Client: The target is a bacterial bifunctional (p)ppGpp synthetase/pyrophosphohydrolase, or part of it: MVDDIRIIFVKLADRLHNMRTLSHHPDPKKREKIALETLNIYAPIADRLGLFDLKSELETECFKTLHPVEAHQIIQELDELKESQDVFITQVESMIREII

The starting design is a 93-residue minibinder: SNLAHATGKEGVKAMQKAILLRKMANEAFATAFIALAAFEDNGFHSDDLDKFRADLKAKRKDYNENGVSEKELLDLHAYILKQLRKLLKEMKS

The two are predicted to dock like this:
Amino acid sequence: MVDDIRIIFVKLADRLHNMRTLSHHPDPKKREKIALETLNIYAPIADRLGLFDLKSELETECFKTLHPVEAHQIIQELDELKESQDVFITQVESMIREII
Amino acid sequence: SNLAHATGKEGVKAMQKAILLRKMANEAFATAFIALAAFEDNGFHSDDLDKFRADLKAKRKDYNENGVSEKELLDLHAYILKQLRKLLKEMKS
Repeated sequence: MVDDIRIIFVKLADRLHNMRTLSHHPDPKKREKIALETLNIYAPIADRLGLFDLKSELETECFKTLHPVEAHQIIQELDELKESQDVFITQVESMIREII
Repeated sequence: SNLAHATGKEGVKAMQKAILLRKMANEAFATAFIALAAFEDNGFHSDDLDKFRADLKAKRKDYNENGVSEKELLDLHAYILKQLRKLLKEMKS
């Protein structure tokens, strides 16, 4: 049981690494096939195992591969929110300095 | 699956937007938990701190399970800052 979970985790981590480097693959059809397989098989496995950060990373890399124009559009749409979050993080960091 | 079967470009964008919002919310939660650890590492403990931690954990679970909107993320920022300022005042008093 523990060994089975380790094998599954290694396989999921290997798939995420493959997805992060997929943009270097020369064949766009192969890139699409790998991304669809990741979404349909590997991301659901991560979800069932409660590995939500890993699931989220797998889905993000698949989306970048399958829908690069839309990925760029969403970044632009969330620009103000990202700026708000950067300000928020800076404000919390300032408070941490007051604590320590 | 859902990305491959989404009806039109708007459905695909909505799904990815939800994923990104969840990632941003989790970053905000992580930032807050780091601040709480700083309070505790410097010897500050209070019922307000414990209640805030519990509320953060509940919100994190809810947002990861049910998603988070842009408004909810902005509200989360304001809430965390308000609570941290309250705790900082308590520590200094």

How does it sit?

Consultant: Every structure and outcome here comes from a computational prediction of the interface, not from measurement. The binder lays its first and third helices against a largely helical surface. At one end, binder Val12 and Gln16 meet target Phe63, with nearby lysines pairing with target Glu70 and Glu77. In the middle, binder Met24, Glu27 and His77 hydrogen-bond to target Gln85. Further along, mostly nonpolar side chains cover target Phe88, Val92, Met95 and Ile99.

Client: What does His77Gln + Met91Tyr do in the binder's third helix?

Consultant: Predicted binding is about the same. Glutamine keeps the hydrogen bond to target Gln85 and adds one to target Ser84. Tyrosine rests against target Ile99, as methionine does, and also bonds to its backbone. The extra bonds bring no net benefit, so the starting design stays.

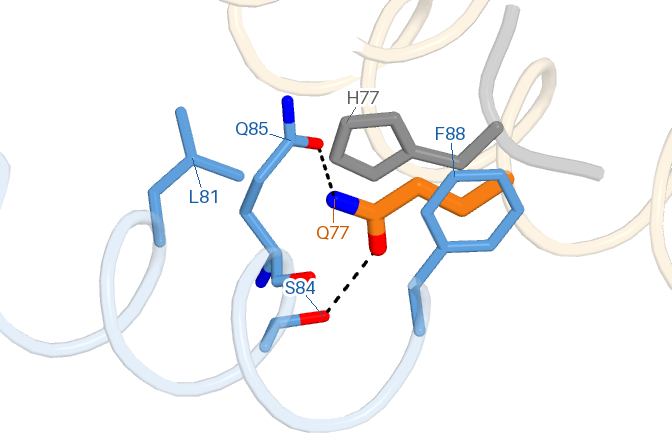
His77Gln near target Ser84, Gln85 and Phe88, with the old side chain gray, the new one orange and target residues blue. These views use one predicted model apiece and draw its polar contacts as dashes; the text counts only contacts that most of the models share.

Client: And Arg60Tyr, in the second helix?

Consultant: The mutant is about as likely to bind, by the model. Neither side chain makes lasting contact with the target in this pose, which probably explains it.

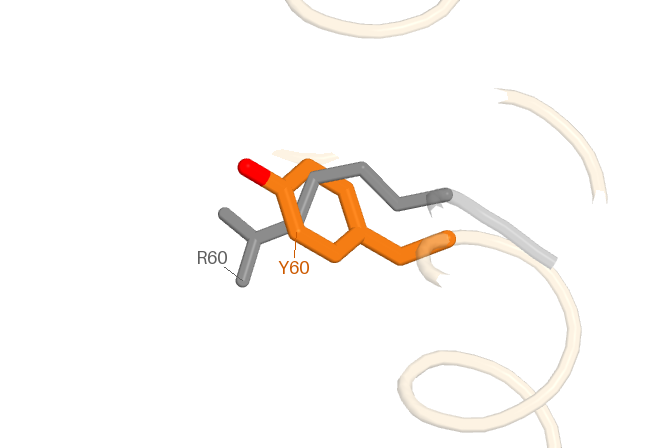
Arg60Tyr, with no target residue near enough to draw.

Client: What about Leu3Trp + Ala4Leu in the opening loop?

Consultant: It is an equivalent predicted binder. Tryptophan touches target Leu39 and Phe63 just as leucine does, and binder position 4 stays off the interface. The added bulk finds no new partner.

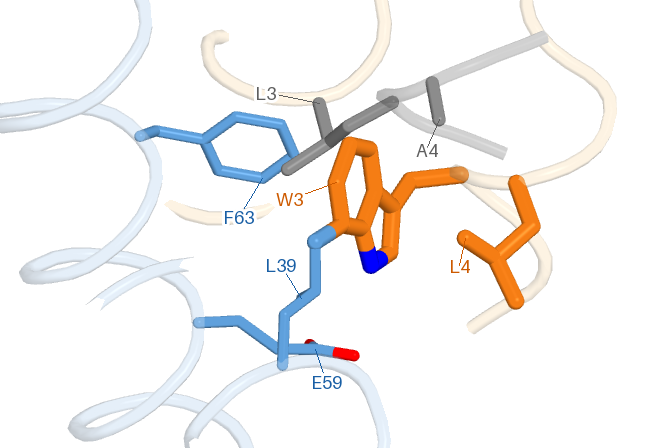
Leu3Trp + Ala4Leu near target Leu39, Glu59 and Phe63, with the old binder laid onto the new pose.

Client: How does Leu73Ser + His77Glu fare?

Consultant: Predicted binding hardly moves. Serine gives up leucine's contact with target Leu81. Glutamate stays against target Phe88 but hydrogen-bonds to target Ser84 in place of Gln85. The pair seems tolerated, though it isn't kept.

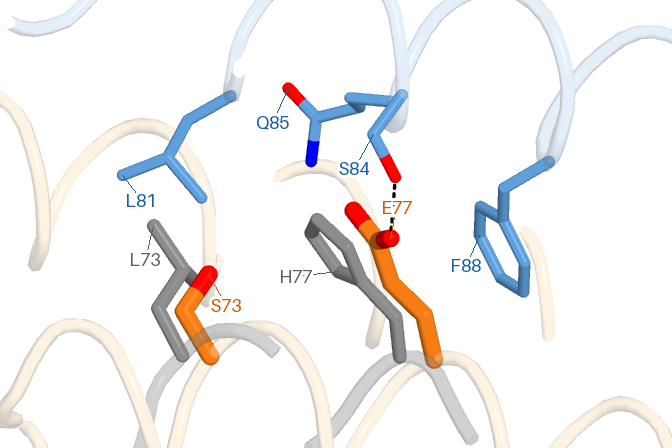
Leu73Ser + His77Glu beside target Leu81, Ser84, Gln85 and Phe88.

Client: And Phe39Met, late in the first helix?

Consultant: The predicted stability of the complex is essentially unchanged. Methionine takes over the contact with target Ile99, suggesting that a flexible nonpolar chain serves there as well as an aromatic ring.

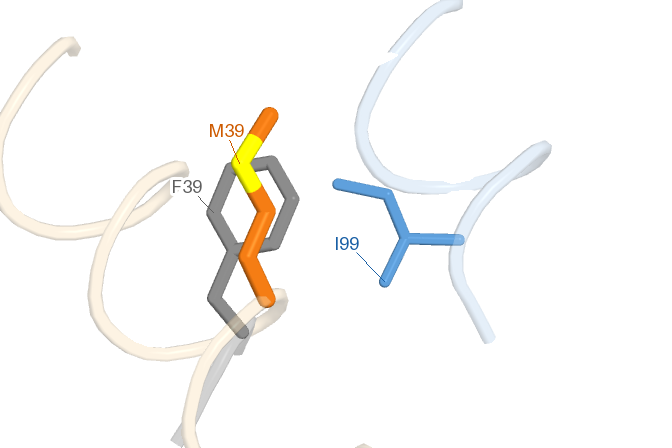
Phe39Met beside target Ile99.

Client: What happens with Ile34Val + Leu81Met?

Consultant: It is predicted to bind about as tightly. Binder position 34 only grazes target Ile96 with either residue. At binder position 81, methionine retains the contacts with target Phe88 and Gln91 but loses target Met95, which other binder residues still cover.

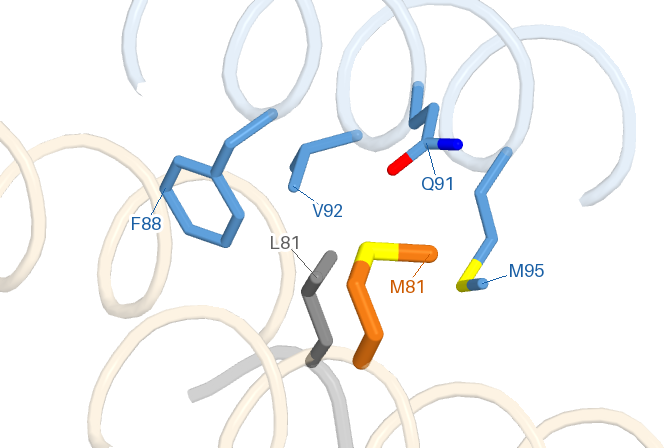
Leu81Met among target Phe88, Gln91, Val92 and Met95.

Client: What does Lys23Ala do in the middle of the first helix?

Consultant: Predicted binding stays level. Lysine has no settled partner here, and alanine merely brushes target Ser56. Elsewhere, binder Ile19 reaches target Phe63, while binder Lys17 loses its salt bridge to target Glu77.

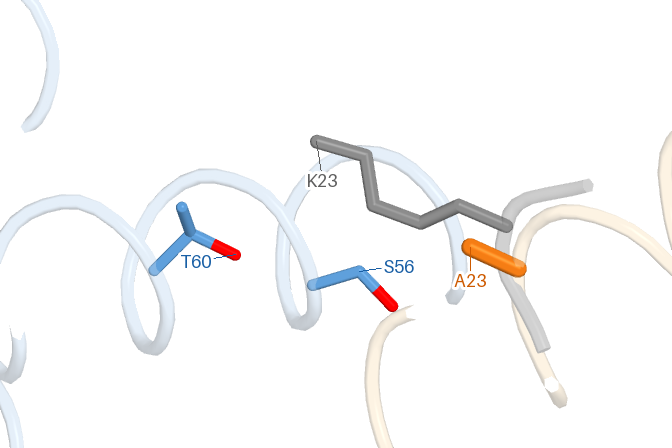
Lys23Ala near target Ser56 and Thr60.

Client: And Met24Tyr + Leu74Lys?

Consultant: It is neither a better nor a poorer predicted binder. Tyrosine reproduces methionine's contacts with target Leu81, Lys82 and Gln85. Lysine replaces leucine against target Leu81, presumably using the nonpolar stem of its side chain.

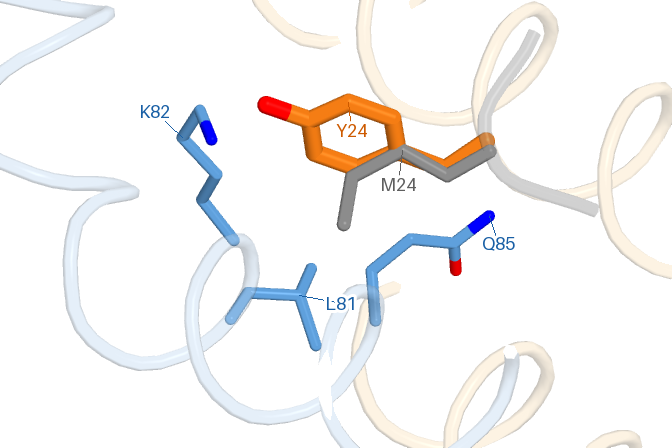
Met24Tyr beside target Leu81, Lys82 and Gln85.

Client: How about Met24Ile + Ala35Lys?

Consultant: Predicted binding is much the same, so the starting design remains the best design so far. Of methionine's partners, isoleucine keeps only target Leu81. Lysine trades alanine's contact with target Ile96 for target Val92 and a salt bridge to target Glu93. Gains and losses may cancel, or both may matter little.

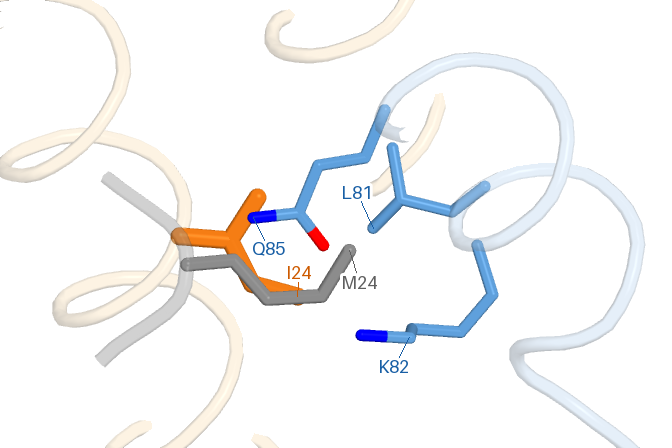
Met24Ile near target Leu81, Lys82 and Gln85.

Client: What does Ser1His + Gln16Ile do?

Consultant: This mutant is a better predicted binder and becomes the best design so far, with both swaps carried forward. Isoleucine keeps glutamine's contacts with target Phe63 and Ile74 and adds target Glu70 and Ala71. Binder Met15 and Ile19 also settle against target Phe63. Histidine lies off the target, where serine only skims target Leu39 and Asn40. Removing a polar amide from a mostly nonpolar patch is a plausible reason, but the swaps come together, so neither can take the credit alone.

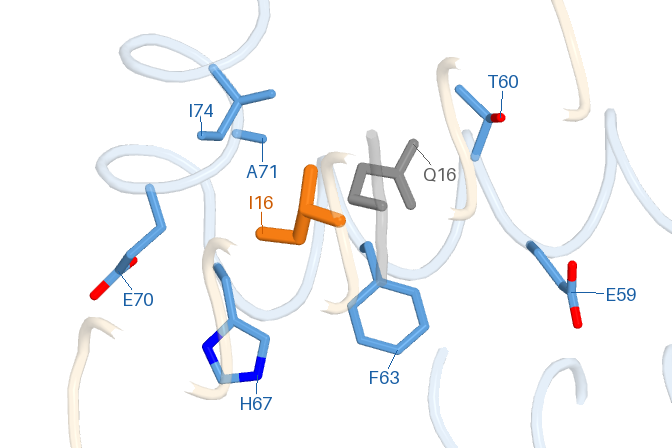
Gln16Ile among target Phe63, His67, Glu70, Ala71 and Ile74.

Client: From there, what about Ile16Val?

Consultant: Predicted binding is weaker, so isoleucine stays. Valine, one carbon shorter, still meets target Phe63, Ala71 and Ile74 but no longer reaches target Glu70. Binder Lys23 also leaves target Thr60, while binder Arg22 gains a salt bridge to target Glu59. These shifts don't single out a cause.

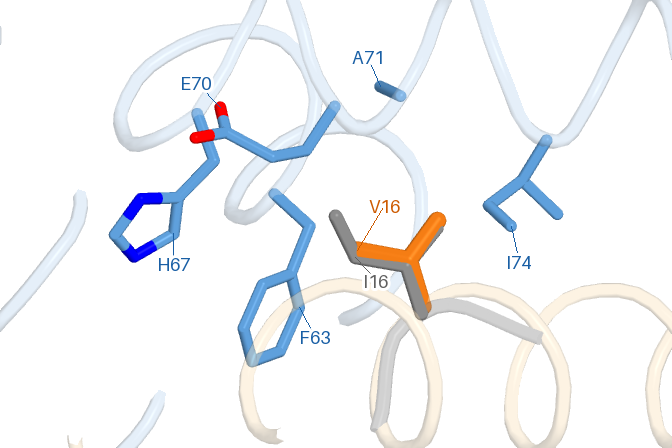
Ile16Val among target Phe63, Glu70, Ala71 and Ile74.

Client: What does Arg60Tyr do on this version?

Consultant: It leaves predicted binding about where it is. Binder Arg60 now lies against target Phe52, and tyrosine does likewise. An aromatic partner for that ring apparently offers no advantage, and arginine stays.

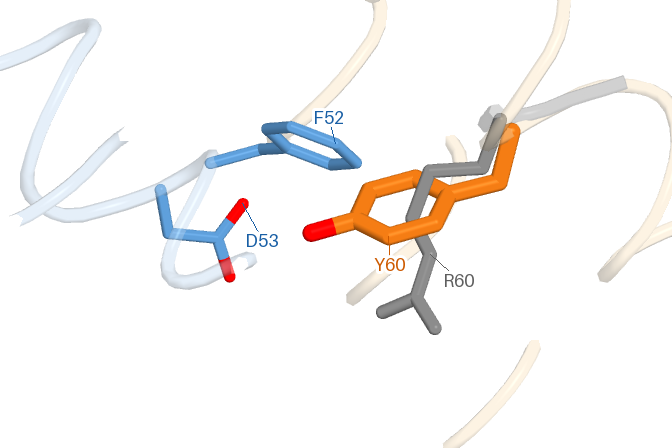
Arg60Tyr near target Phe52 and Asp53.

Client: And Leu21Asp + Arg22Phe in the first helix?

Consultant: The pair is predicted to destabilize the complex greatly. Aspartate, like leucine, sits at the fringe of target Leu78 and Leu81, while phenylalanine loses arginine's faint touch on target Ser56. Binder Val12, Lys13 and Ile16 all slip off target Glu70. A charge beside nonpolar leucines may be costly, and aspartate suits helices poorly, but the swap at position 22 could contribute too.

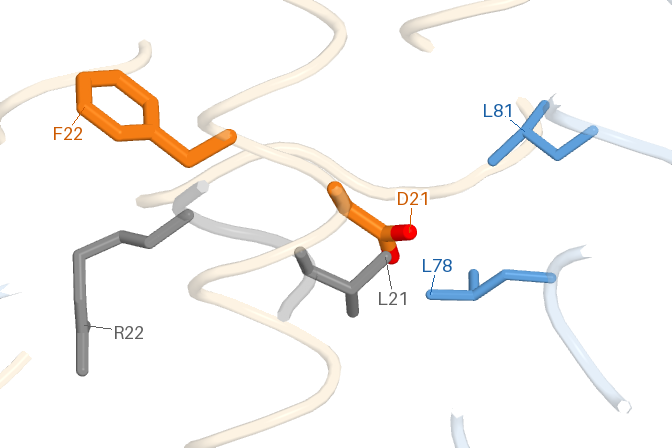
Leu21Asp + Arg22Phe with target Leu78 and Leu81.

Client: How does Met15Phe + Leu20Lys fare?

Consultant: It is predicted to bind more weakly and is set aside. Phenylalanine meets target Glu59 where methionine meets target Phe63, and binder Ile19 loses that ring as well. Lysine keeps leucine's contact with target Leu78 but not target Ile74. Thinner nonpolar cover over this patch may be responsible.

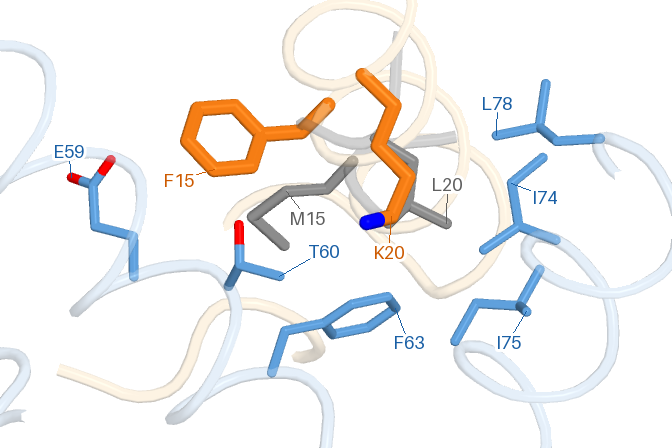
Met15Phe + Leu20Lys near target Glu59, Phe63, Ile74 and Leu78.

Client: What about Ile16Gly?

Consultant: Predicted binding is stronger, making this the best design so far. Glycine gives up isoleucine's packing and only just reaches target Phe63 and Ile74. Around it, binder Val12 regains target Phe63, binder Lys13 recovers its salt bridge to target Glu77, and binder Ile19 meets target Thr60, although binder Leu20 leaves target Ile74. Having no side chain may let the helix seat differently. Size alone can't explain it, since valine falls below isoleucine while glycine rises above it.

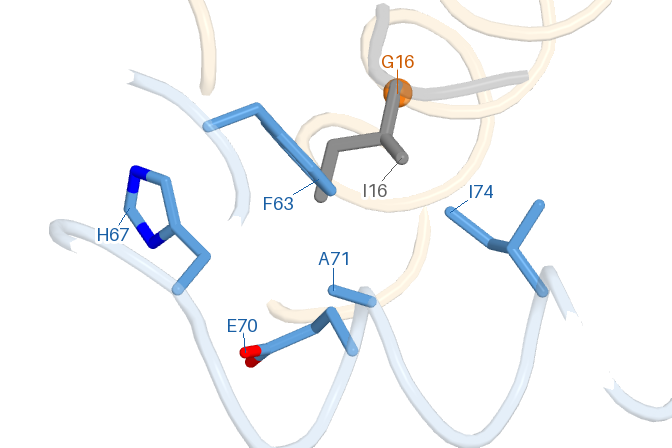
Ile16Gly near target Phe63, Glu70, Ala71 and Ile74.

Client: With glycine in place, what does Leu21Pro do?

Consultant: The mutant is less likely to bind, by the model. Proline touches target Leu78 as leucine does, but binder Lys13 loses target Glu70, Ile74 and its salt bridge to target Glu77, even as binder Leu20 gains contacts. Proline lacks the backbone hydrogen that a helix uses for bonding, so it probably distorts this stretch. Leucine stays.

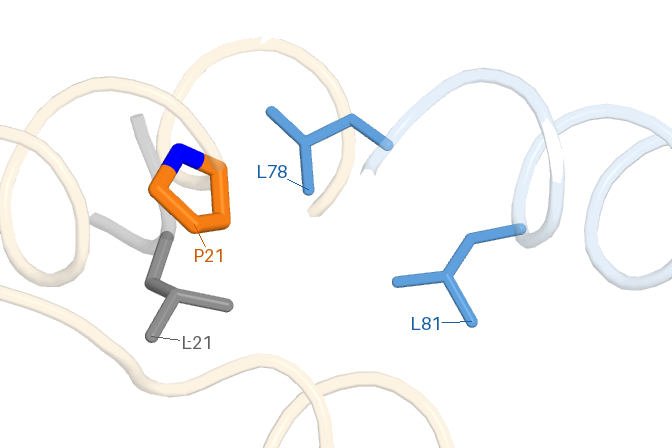
Leu21Pro beside target Leu78 and Leu81.

Client: And Lys23Glu + His77Asn?

Consultant: It is a far poorer predicted binder. In the best design so far, binder Lys23 lies against target Glu57 and Thr60. Glutamate hydrogen-bonds to that threonine but leaves target Glu57, perhaps repelled by its like charge. Asparagine keeps histidine's hydrogen bond to target Gln85 and its contact with target Phe88, yet neither it nor binder Met24 packs against that glutamine any longer. Either swap, or both, could cause the drop.

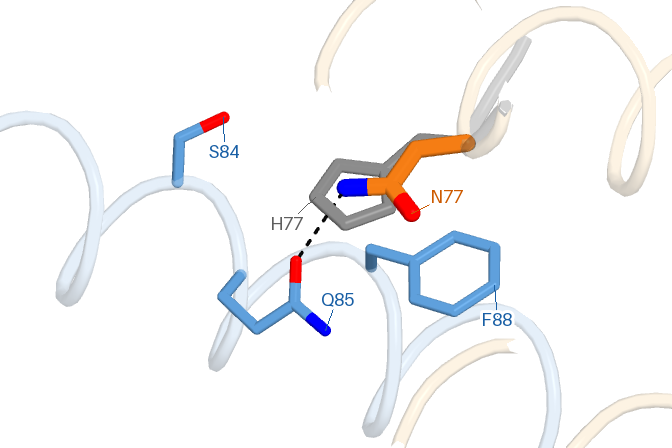
His77Asn beside target Ser84, Gln85 and Phe88.

Client: What happens with Leu3Met + Lys17Ala?

Consultant: Predicted binding is effectively unchanged, and neither swap is kept. Methionine extends beyond leucine's partner, target Leu39, to target Glu59, Cys62, Phe63 and Leu66, with a backbone hydrogen bond to target His67. Alanine largely gives up lysine's contact with target Ile74. A wider footprint for the loop brings no net gain in this pairing.

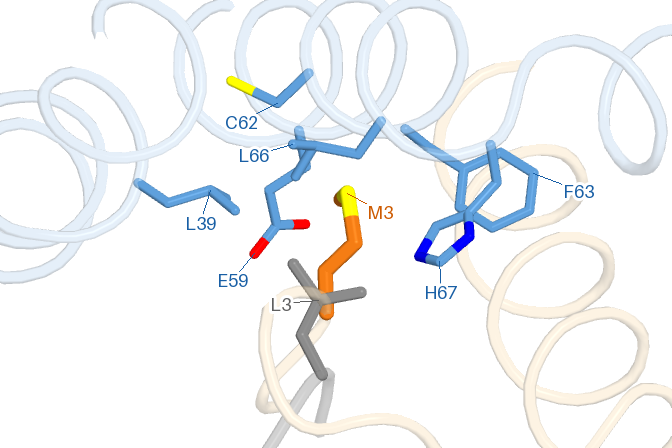
Leu3Met among target Leu39, Glu59, Cys62, Phe63, Leu66 and His67.

Client: Which design comes out best overall?

Consultant: The one carrying Ser1His + Gln16Gly relative to the start. It is predicted to bind far more tightly than the starting design, and its interface is modelled with confidence: HNLAHATGKEGVKAMGKAILLRKMANEAFATAFIALAAFEDNGFHSDDLDKFRADLKAKRKDYNENGVSEKELLDLHAYILKQLRKLLKEMKS

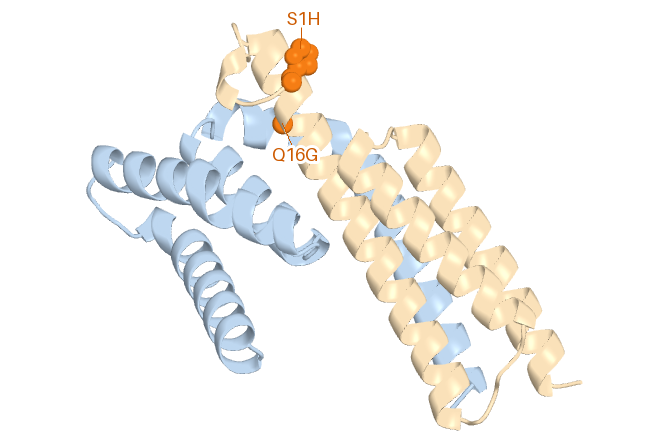
The whole final complex, with the target pale blue, the binder pale orange and the changes Ser1His + Gln16Gly as orange spheres.

Client: So what does this target want from a binder?

Consultant: The predictions favor a long nonpolar face on a pair of helices, edged with polar partners. Binder Val12, Met15 and Ile19 gather around target Phe63, and binder Leu21 and Met24 cover target Leu78 and Leu81. Binder Thr31, Ile80, Leu81 and Leu84 follow target Phe88, Val92 and Met95, while binder Phe39 and Met91 meet target Ile99. On the flanks, binder Lys13, Arg22 and Lys23 offer positive side chains to target Glu77, Glu59 and Glu57, and binder Glu27 and His77 hydrogen-bond to target Gln85.

At binder position 16, they favor glycine over isoleucine and isoleucine over valine. They tolerate methionine at 39 and, within paired swaps, tyrosine or isoleucine at 24 and glutamine or glutamate at 77. They disfavor proline at 21, and the pairs that put a charge at 20 or 21, near target Leu78, or an acid at 23, near target Glu57, though those charges are never isolated from their companion swaps. Added contacts often leave predicted binding unchanged, and how the first helix seats as a whole appears to matter more.